Changing a nanobody against a Taylorella isomerase

The target is a putative 5-carboxymethyl-2-hydroxymuconate delta-isomerase from Taylorella, possibly a single domain of it.

Target sequence: MSECKTVFPVSKPVTIAIHGKEERFPVGRIFCIGRNYQEHAAEMNYEPVDKSQTDPIFFIKSACHVAHSHSQEILRVPYPLGTSNLHHEVELVLAFGKDLDAGESAGAGSGLTKERILDAIYGYAVGLDMTRRDLQSVAKKNGFPWDGAKDFADSVILGELTEKTALANPWMDNVGIKLTVNDEVRQDGVTSDLIWTIDECIAYLAKFYDFKAGDLVMTGTPSGVGPVVRGDKLHGSVEGLQDLRVEYF

Starting nanobody, numbered sequentially along the chain: EVQLQASGGGFVQPGGSLRLSCAASGSTLFIFSMGWFRQAPGKEREFVSAIRLGKGPASYYADSVKGRFTISRDNSKNTVYLQMNSLRAEDTATYYCAPWPGLKNGNNYAYWGQGTQVTVSS

The predicted pose of the binder on its target:
């Protein structure tokens, strides 16, 4: 055994349910793509994204900040510290079930094909990229890191995973995505509007990271982001996936 | 709650045409796509066609019906249509409309209704 003694107990791994299975998915790193829908970029007062001139924006959320809900349950989440302007962002989340390595053998990009990328994807979930928008506005204005705005307790809320093999569209590249707050539609989009497609996002991130089984990628949010207050009930859905229900208190 | 009503079935000769209708009443808030399914006696229910109701129009067809069947919608009437041309004996089945969940192996929405019978016989 290669385990070392530790001065306090190692925390239990973060896991999420897999629809229709007893096994759970262990969550690794959580990569998040920003500004991946033109209408969302516009509502946030960004210039239109020109793929020929820019690369995707990305950031990371910690696995210990995951909140997880079964599809049939309402997850109660406390309103986070340090904000008066918490925003929702519904996103399609992919999960790697295999390591995906672009190393030296893929240096010209030849080893990281769409086929290899798809093969490495285990499945998908509905996710919420919860954002302390007041902190983000300050960080954007001053060129500061986004960690305070994006990476906090319960800031990544995940539904059940659906295995890729169960889906009629295993790329999920043309599916509906929707979020309601108190039964009023706030976000209503389609993943065919992604500026960088899933394979493009993964190819870009692979320039900087070797993916491991357990790693997640949140692919961006459509327009209609907005505030959440205590008492709000959120309902997120993506075509083919299990719904995600959250109540803030 | 959504109520779905399929209609337009009937008896037709091979090579003929029928148009099926699926009218929805009630809320479709969390229904992304509507699908047509069919079941012949002694066979499992199979996917026929689906259409996206909201943003990003998309239509899907089983291989056995591609080029012969056309799915469409009329948002003003909350109705989905299946135009079936060049009908063959093997198209004989009860046809059902239901929300399509985007899954290969079925519809997790349990609302199937009575369906509408299509009979293709010479």
């Amino acid at each position: 055994m290669s385990e070392c003694k530790t001065v306090f107990p190692v925390s239990k791994p973060v896991t999420i349910a897999i629809h229709g299975k007893e096994e759970r998915f262990p969550v690794g790193r959580i990569f998040c793509i920003g500004r991946n829908y033109q209408e969302h970029a516009a509502e946030m007062n960004y210039e239109p994204v020109d793929k020929s001139q820019t690369d995707p924006i990305f950031f990371i959320k910690s696995a210990c900040h995951v909140a997880h809900s079964h599809s049939q349950e309402i997850l109660r989440v406390p309103y986070p510290l340090g904000t008066s302007n918490l925003h929702h962002e519904v996103e399609l989340v992919l999960a790697f079930g295999k390591d995906l390595d672009a190393g030296e053998s893929a240096g010209a990009g030849s080893g990281l094909t769409k086929e290899r990328i798809l093969d490495a994807i285990y499945g998908y979930a509905v996710g919420l990229d919860m954002t302390r928008r007041d902190l983000q506005s300050v960080a954007k204005k001053n060129g500061f890191p986004w960690d305070g705005a994006k990476d906090f307790a319960d800031s990544v809320i995940l539904g059940e995973l659906t295995e890729k093999t169960a889906l009629a569209n295993p790329w999920m590249d043309n599916v509906g995505i929707k979020l309601t707050v108190n039964d009023e539609v706030r976000q209503d989009g389609v993943t065919s509007d992604l500026i960088w497609t899933i394979d493009e996002c993964i190819a870009y991130l692979a320039k900087f990271y070797d993916f491991k089984a357990g790693d997640l990628v949140m692919t961006g949010t459509p327009s209609g982001v907005g505030p959440v207050v205590r008492g709000d009930k959120l309902h997120g859905s993506v075509e083919g996936l299990q719904d995600l229900r959250v109540e803030y208190f | 709650e959504v109520q779905l009503q399929a209609s337009g079935g009937g008896f037709v000769q091979p090579g003929g045409s029928l148009r099926l209708s699926c009218a929805a009443s009630g809320s479709t808030l969390f229904i992304f796509s509507m699908g047509w399914f069919r079941q012949a006696p002694g066979k499992e229910r199979e996917f026929v066609s689906a259409i996206r109701l909201g943003k990003g129009p998309a239509s899907y067809y089983a291989d056995s019906v591609k080029g012969r069947f056309t799915i469409s919608r009329d948002n003003s009437k909350n109705t989905v249509y299946l135009q079936m041309n060049s009908l063959r004996a093997e198209d004989t089945a009860t046809y059902y409309c239901a929300p399509w969940p985007g899954l290969k192996n079925g519809n997790n929405y349990a609302y199937w209704g009575q369906g509408t019978q299509v009979t293709v016989s010479s």

Every structure and binding effect described here is computed, and none has been measured.

Round 1 makes Leu29Lys/Phe30Trp/Pro101Thr in the nanobody. In CDR1, Leu29 hydrogen-bonds through its backbone to target Lys178 and rests on Thr180, while Phe30 covers target Lys178, Thr180, His235 and Ser237. In CDR3, Pro101 shares a backbone hydrogen bond with target Gly240. Would these changes make a poorer binder?

Prediction: No, a better one, which becomes the running best. Both backbone bonds survive, and Lys29 adds a hydrogen bond to the backbone of target Asp183 and contact with Val185. Trp30 keeps only target Thr180, and binder Lys55 loses its bond to target Asp188. The new reach of Lys29 may help, but no single change can take the credit.

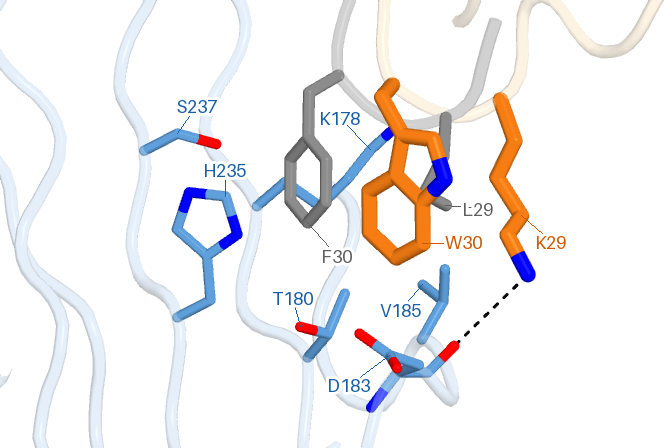
Phe30Trp and Leu29Lys near target Lys178, Thr180, Asp183 and Val185, with old side chains gray, new ones orange and target residues blue. Dashes in these pictures mark polar contacts in a single prediction; the text follows the consensus of the predictions, so the two can differ.

Round 2 tries Lys29Ser/Trp30Ile/Leu103Phe. Lys29 touches target Lys178, Asp183 and Val185, Trp30 touches Thr180, and CDR3's Leu103 now lies against target Ala166. How should this variant rank against the running best?

Prediction: Far below it, with no reliable bound structure. Shrinking two CDR1 side chains may remove useful contact, or phenylalanine may crowd CDR3; the effects cannot be separated.

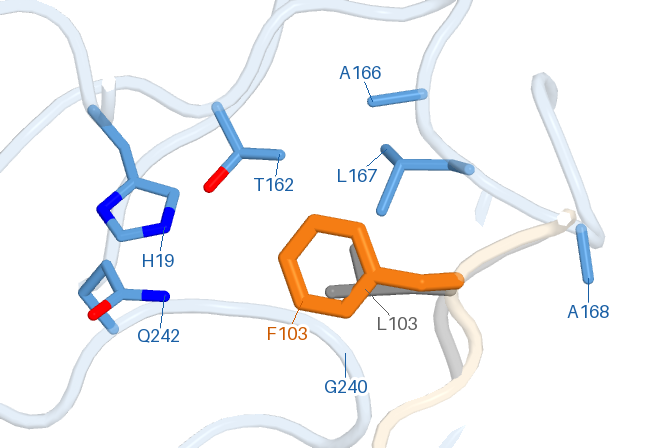
Leu103Phe near target Ala166, Leu167, Ala168 and Gly240.

Round 3 makes Lys29Phe alone, replacing the side chain that reaches target Asp183 and Val185. Is that bad news for binding?

Prediction: No, it is neutral, and Lys29 stays. Phe29 keeps the backbone bond to target Lys178 and lies across Lys178, Thr180 and Val185. The Asp183 bond disappears, as does binder Phe32's contact with target Ile177. Extra packing seems to offset these losses, suggesting that position 29 needs no charge.

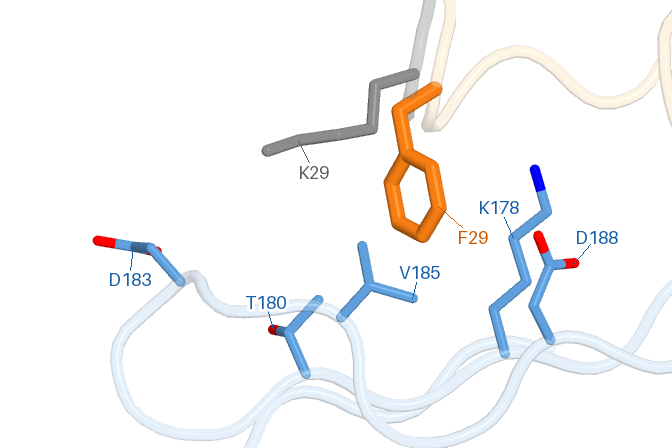
Lys29Phe near target Lys178, Thr180, Asp183 and Val185.

Round 4 brings Arg52Leu/Lys55Arg/Lys104Leu. In CDR2, Arg52 forms a salt bridge with target Glu239, hydrogen-bonds to Asn174 and touches Val175, while Lys55 pairs with target Glu39 and touches Val190. CDR3's Lys104 bonds to the backbones of target Thr165 and Ala166 and rests on Leu167. Is the binder improved?

Prediction: It appears not; binding worsens greatly, and the complex cannot be modelled with confidence. Two charged, hydrogen-bonding side chains become hydrocarbon, a plausible cause, though this round cannot assign blame.

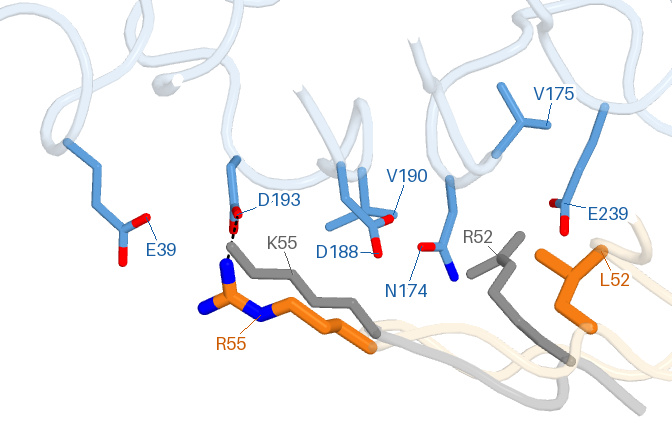
Lys55Arg and Arg52Leu near target Glu39, Asn174, Val190 and Glu239.

Round 5 makes Lys29His/Phe32Ile/Ser33Tyr, all in CDR1. Lys29 reaches target Asp183 and Val185, Phe32 spreads over target Gly176 to Lys178 and Ser237 to Glu239, and Ser33 hydrogen-bonds to Glu239. Is this a gain or a loss for binding?

Prediction: Seemingly a large loss, with no dependable docking. Isoleucine may cover the two target strands less well than a flat ring, and tyrosine may be too large to replace serine.

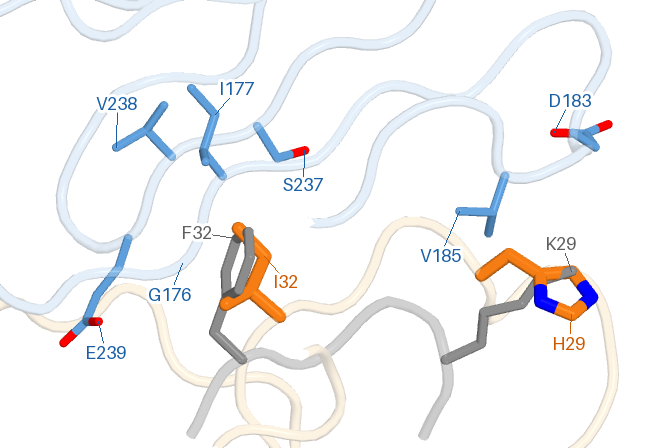
Phe32Ile and Lys29His near target Gly176, Ile177, Val185 and Ser237.

Suppose round 6's Ser33Lys/Thr101Asn/Lys104Arg were present. Ser33 bonds to target Glu239, Thr101 to the backbone of Gly240, and Lys104 to the backbones of Thr165 and Ala166. Would the nanobody become a poorer binder?

Prediction: Yes, a much poorer one, whose placement is uncertain. Lysine might be expected to suit a nearby glutamate, but all three side chains grow, so crowding is one possible explanation.

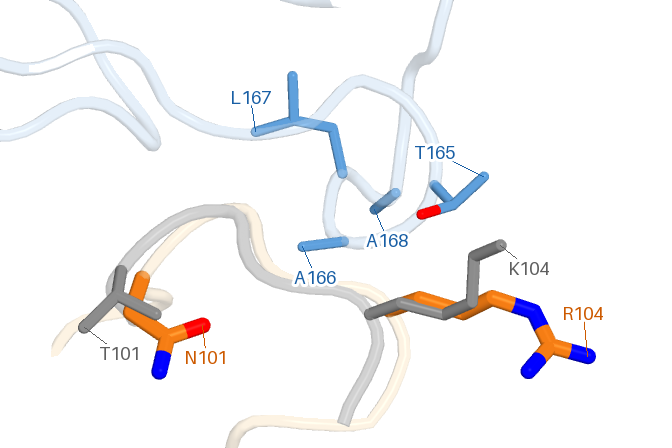
Lys104Arg and Thr101Asn near target Thr165, Ala166, Leu167 and Ala168.

Round 7 isolates Arg52Leu, at the residue that links target Asn174, Val175 and Glu239. Where should it rank against the running best?

Prediction: Far below, without a trustworthy complex. Leucine can form neither the salt bridge nor the side-chain hydrogen bonds, which probably explains the drop. This change alone could account for round 4.

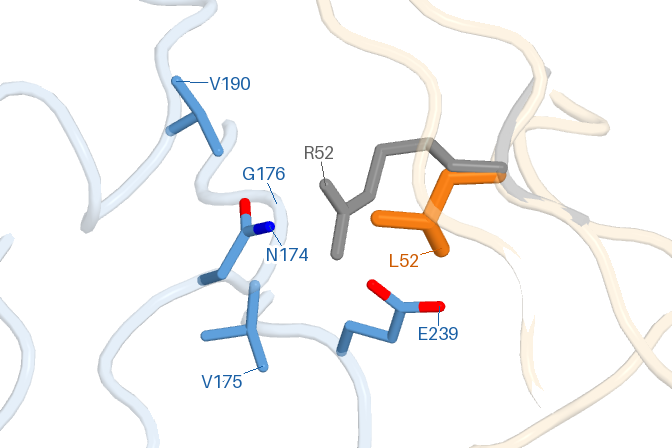
Arg52Leu, laid onto the earlier design's pose, near target Asn174, Val175 and Glu239.

Round 8 makes Gly102Val in CDR3, where the glycine shares a backbone hydrogen bond with target Ala168. Is this bad news for binding?

Prediction: Yes, binding suffers badly, and no clear binding mode emerges. Valine retains the backbone atoms needed for that bond, so the likelier trouble is its branched bulk or a loop shape that favors glycine.

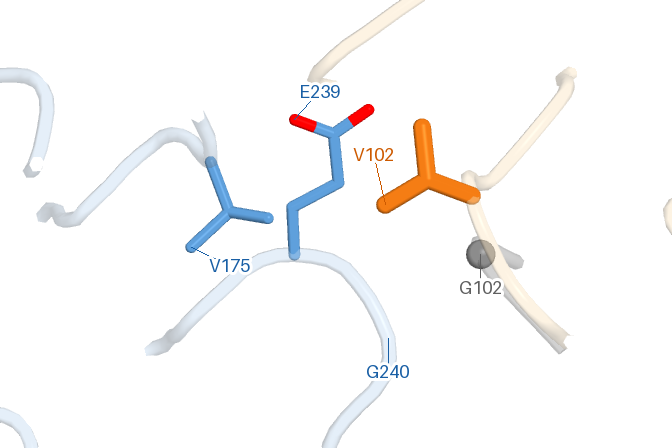
Gly102Val near target Val175, Glu239 and Gly240.

Round 9 tests Ser33Phe, replacing the serine that hydrogen-bonds to target Glu239. Does it improve the binder?

Prediction: It appears not; binding falls steeply and the model finds no convincing fit. Phenylalanine has no hydroxyl and would set a large nonpolar ring beside a charged carboxylate, probably a poor match in both size and chemistry.

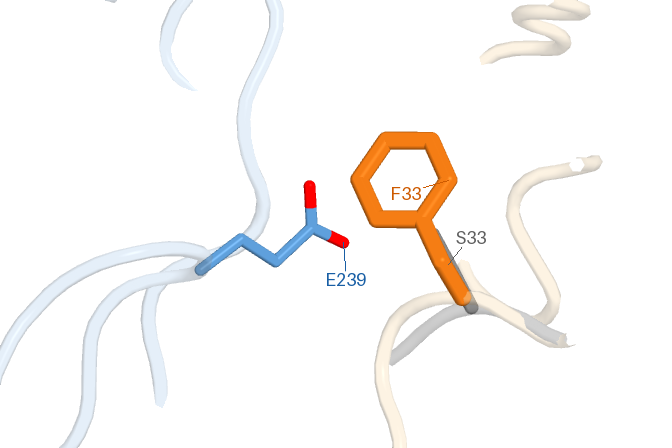
Ser33Phe beside target Glu239.

Round 10 makes Gly56Gln in CDR2, where the glycine only grazes target Asn174 and Val190. Would you call it a gain or a loss?

Prediction: Seemingly a heavy loss, leaving the bound arrangement unresolved. Such faint contacts do not explain it. Glycine may permit a turn in CDR2 that other residues adopt less easily.

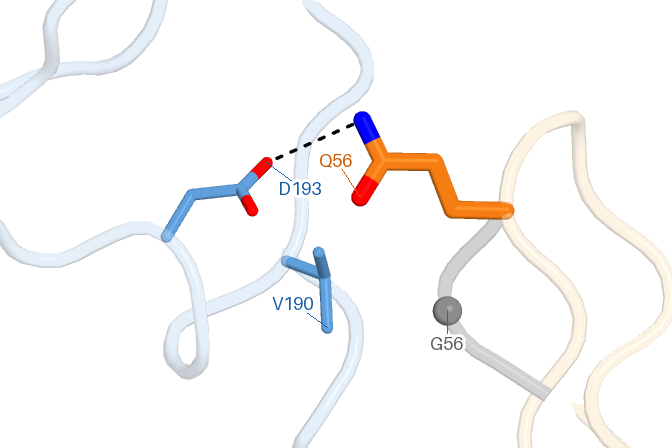
Gly56Gln near target Val190 and Asp193.

Suppose round 11's Phe32Asp/Lys55Tyr/Leu103Met were present. Phe32 covers the target surface around Gly176 and Ser237, Lys55 pairs with target Glu39, and Leu103 touches target Ala166. Would binding be poorer?

Prediction: Yes, far poorer, with no credible complex. Aspartate would trade a broad ring for a negative charge near target Glu239, and tyrosine cannot keep the Glu39 salt bridge. Either could contribute, as could the methionine.

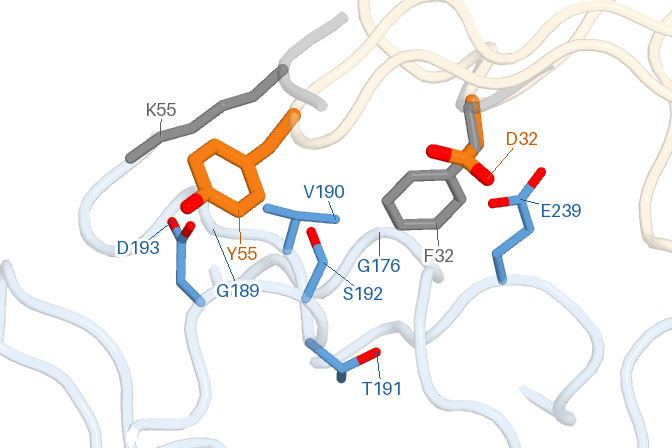
Phe32Asp and Lys55Tyr, laid onto the earlier design's pose, near target Gly176, Val190, Asp193 and Glu239.

Round 12 tries Arg52Ile, again at the arginine bonded to target Asn174 and Glu239. How should it rank against the running best?

Prediction: Far below it, and the docking is unreliable. Isoleucine fares like leucine, supporting the inference that this site needs arginine's reach, charge or hydrogen bonds.

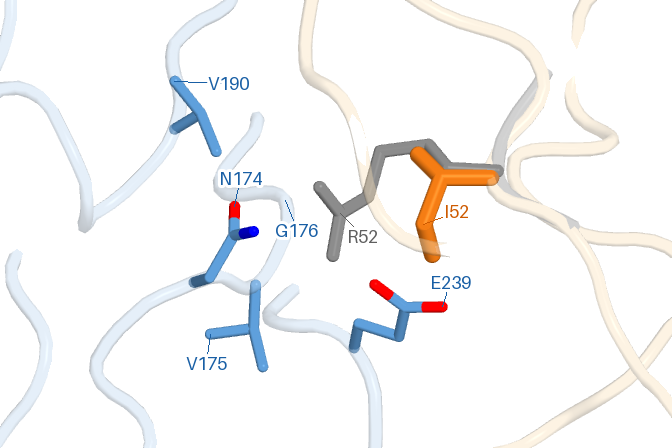
Arg52Ile, laid onto the earlier design's pose, near target Asn174, Val175 and Glu239.

Round 13 makes Gly56Asp, at the glycine that brushes target Asn174 and Val190. Is it bad news for binding?

Prediction: Yes, very bad, with no settled position on the target. Repulsion from target Asp193 is conceivable, but neutral glutamine also does poorly, so losing glycine's flexibility or small size fits both results better.

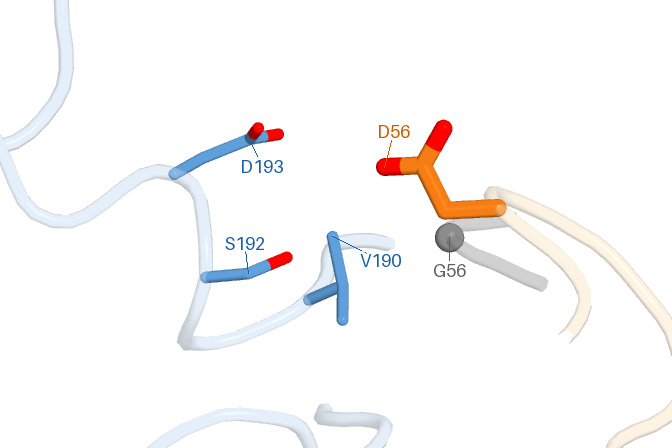
Gly56Asp near target Val190, Ser192 and Asp193.

Round 14 makes Leu53Ile in CDR2, where the leucine has no consistent contact with the target. Is the binder improved?

Prediction: It appears so, and the change joins the running best. Ile53 likewise makes no lasting contact, but binder Lys55 now rests on target Gly189. Branching closer to the backbone may adjust the loop, though the contacts explain little.

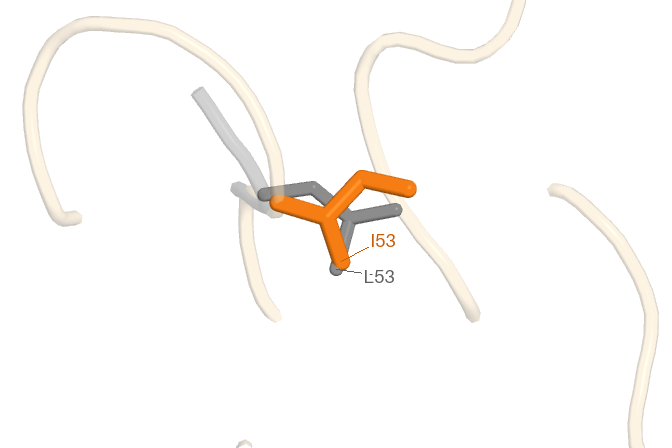
Leu53Ile, with no target residue close enough to be drawn.

Round 15 combines Ser33Thr/Lys55Leu/Thr101Asp. Ser33 bonds to target Glu239, Lys55 meets target Glu39 and Gly189, and Thr101 bonds to the backbone of target Gly240. In your view, is this a gain or a loss?

Prediction: Seemingly a large loss, and the modelled complex is doubtful. Threonine keeps a hydroxyl but adds bulk, while the other two changes make the binder more negative against an acidic surface. Their individual effects remain unknown.

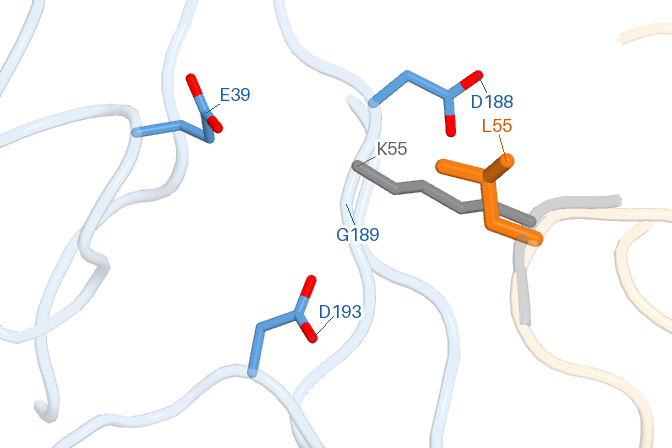
Lys55Leu near target Glu39, Asp188, Gly189 and Asp193.

Suppose round 16's Pro57Leu were present, replacing a CDR2 proline that only skims target Asn174. Would this be a poorer binder?

Prediction: No, a better one, and it becomes the running best. Leu57 hydrogen-bonds through its backbone to target Asn174, while binder Arg52 gives up its bond to that residue's side chain. Proline lacks a backbone NH, so restoring one, or relaxing the loop, may matter more than leucine's side chain.

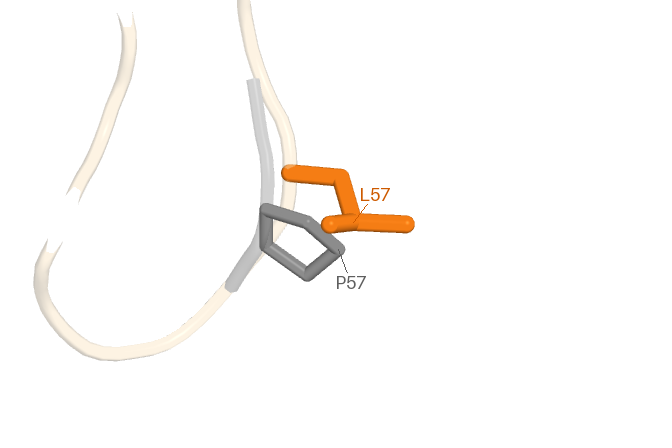
Pro57Leu, with no target residue close enough to be drawn.

Round 17 tests Ser33Lys alone, at the serine hydrogen-bonded to target Glu239. How should it rank against the running best?

Prediction: Far below it, even though Lys33 forms a salt bridge with target Glu239. Binder Arg52 regains its bond to target Asn174, and binder Lys55 and Lys104 pick up target Asp188 and Thr165. However, Arg52 leaves target Val175 and Leu57 loses its Asn174 bond. The longer side chain probably disturbs CDR2, consistent with a site that has little spare room.

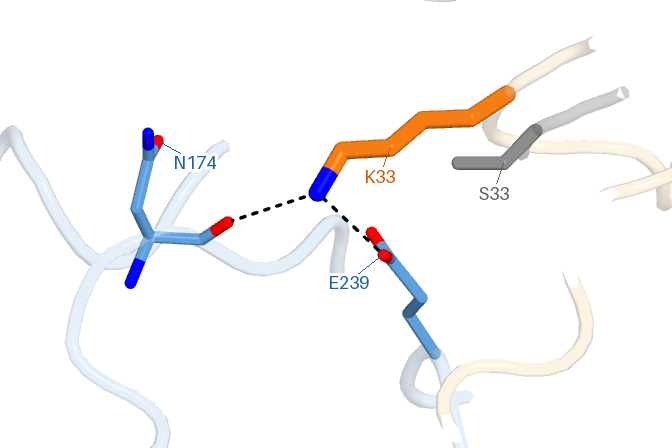
Ser33Lys near target Asn174 and Glu239.

The best design overall carries Leu29Lys/Phe30Trp/Leu53Ile/Pro57Leu/Pro101Thr and is predicted to bind far better than the start, with a confidently modelled interface.

Final nanobody sequence: EVQLQASGGGFVQPGGSLRLSCAASGSTKWIFSMGWFRQAPGKEREFVSAIRIGKGLASYYADSVKGRFTISRDNSKNTVYLQMNSLRAEDTATYYCAPWTGLKNGNNYAYWGQGTQVTVSS

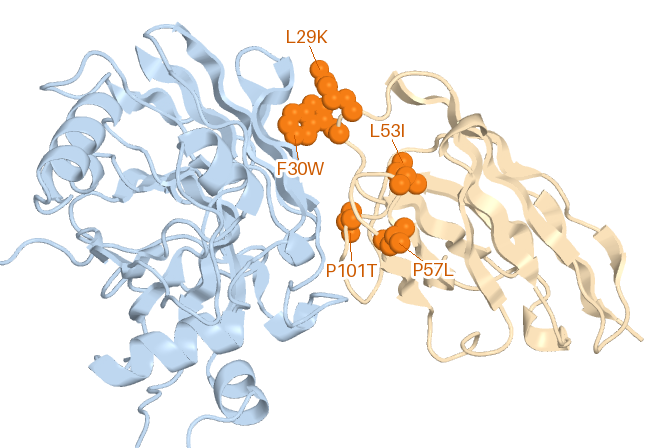
The whole final complex, with the target pale blue, the binder pale orange and side chains that differ from the start as orange spheres.

What does this target want from a binder? The predictions favor small, polar Ser33 and long, positive Arg52 around target Glu239. Aromatic residues cover the neighboring strands: binder Phe32 lies over target Gly176 to Lys178 and Ser237 to Glu239, and in the final model Trp30 spans target Lys178, Thr180, His235 and Ser237. Neither is tested alone. Binder position 29 accepts lysine or phenylalanine.

In CDR2, the predictions favor Ile53, Gly56 and a leucine at 57 whose backbone can bond to target Asn174. CDR3 holds target Gly240, Ala168 and Ala166 through the backbones of Thr101, Gly102 and Lys104, with Trp100 and Leu103 adding packing. The predictions argue against nonpolar replacements for Arg52, large side chains at 33 even when they offer a salt bridge, and giving up the glycines at 56 and 102.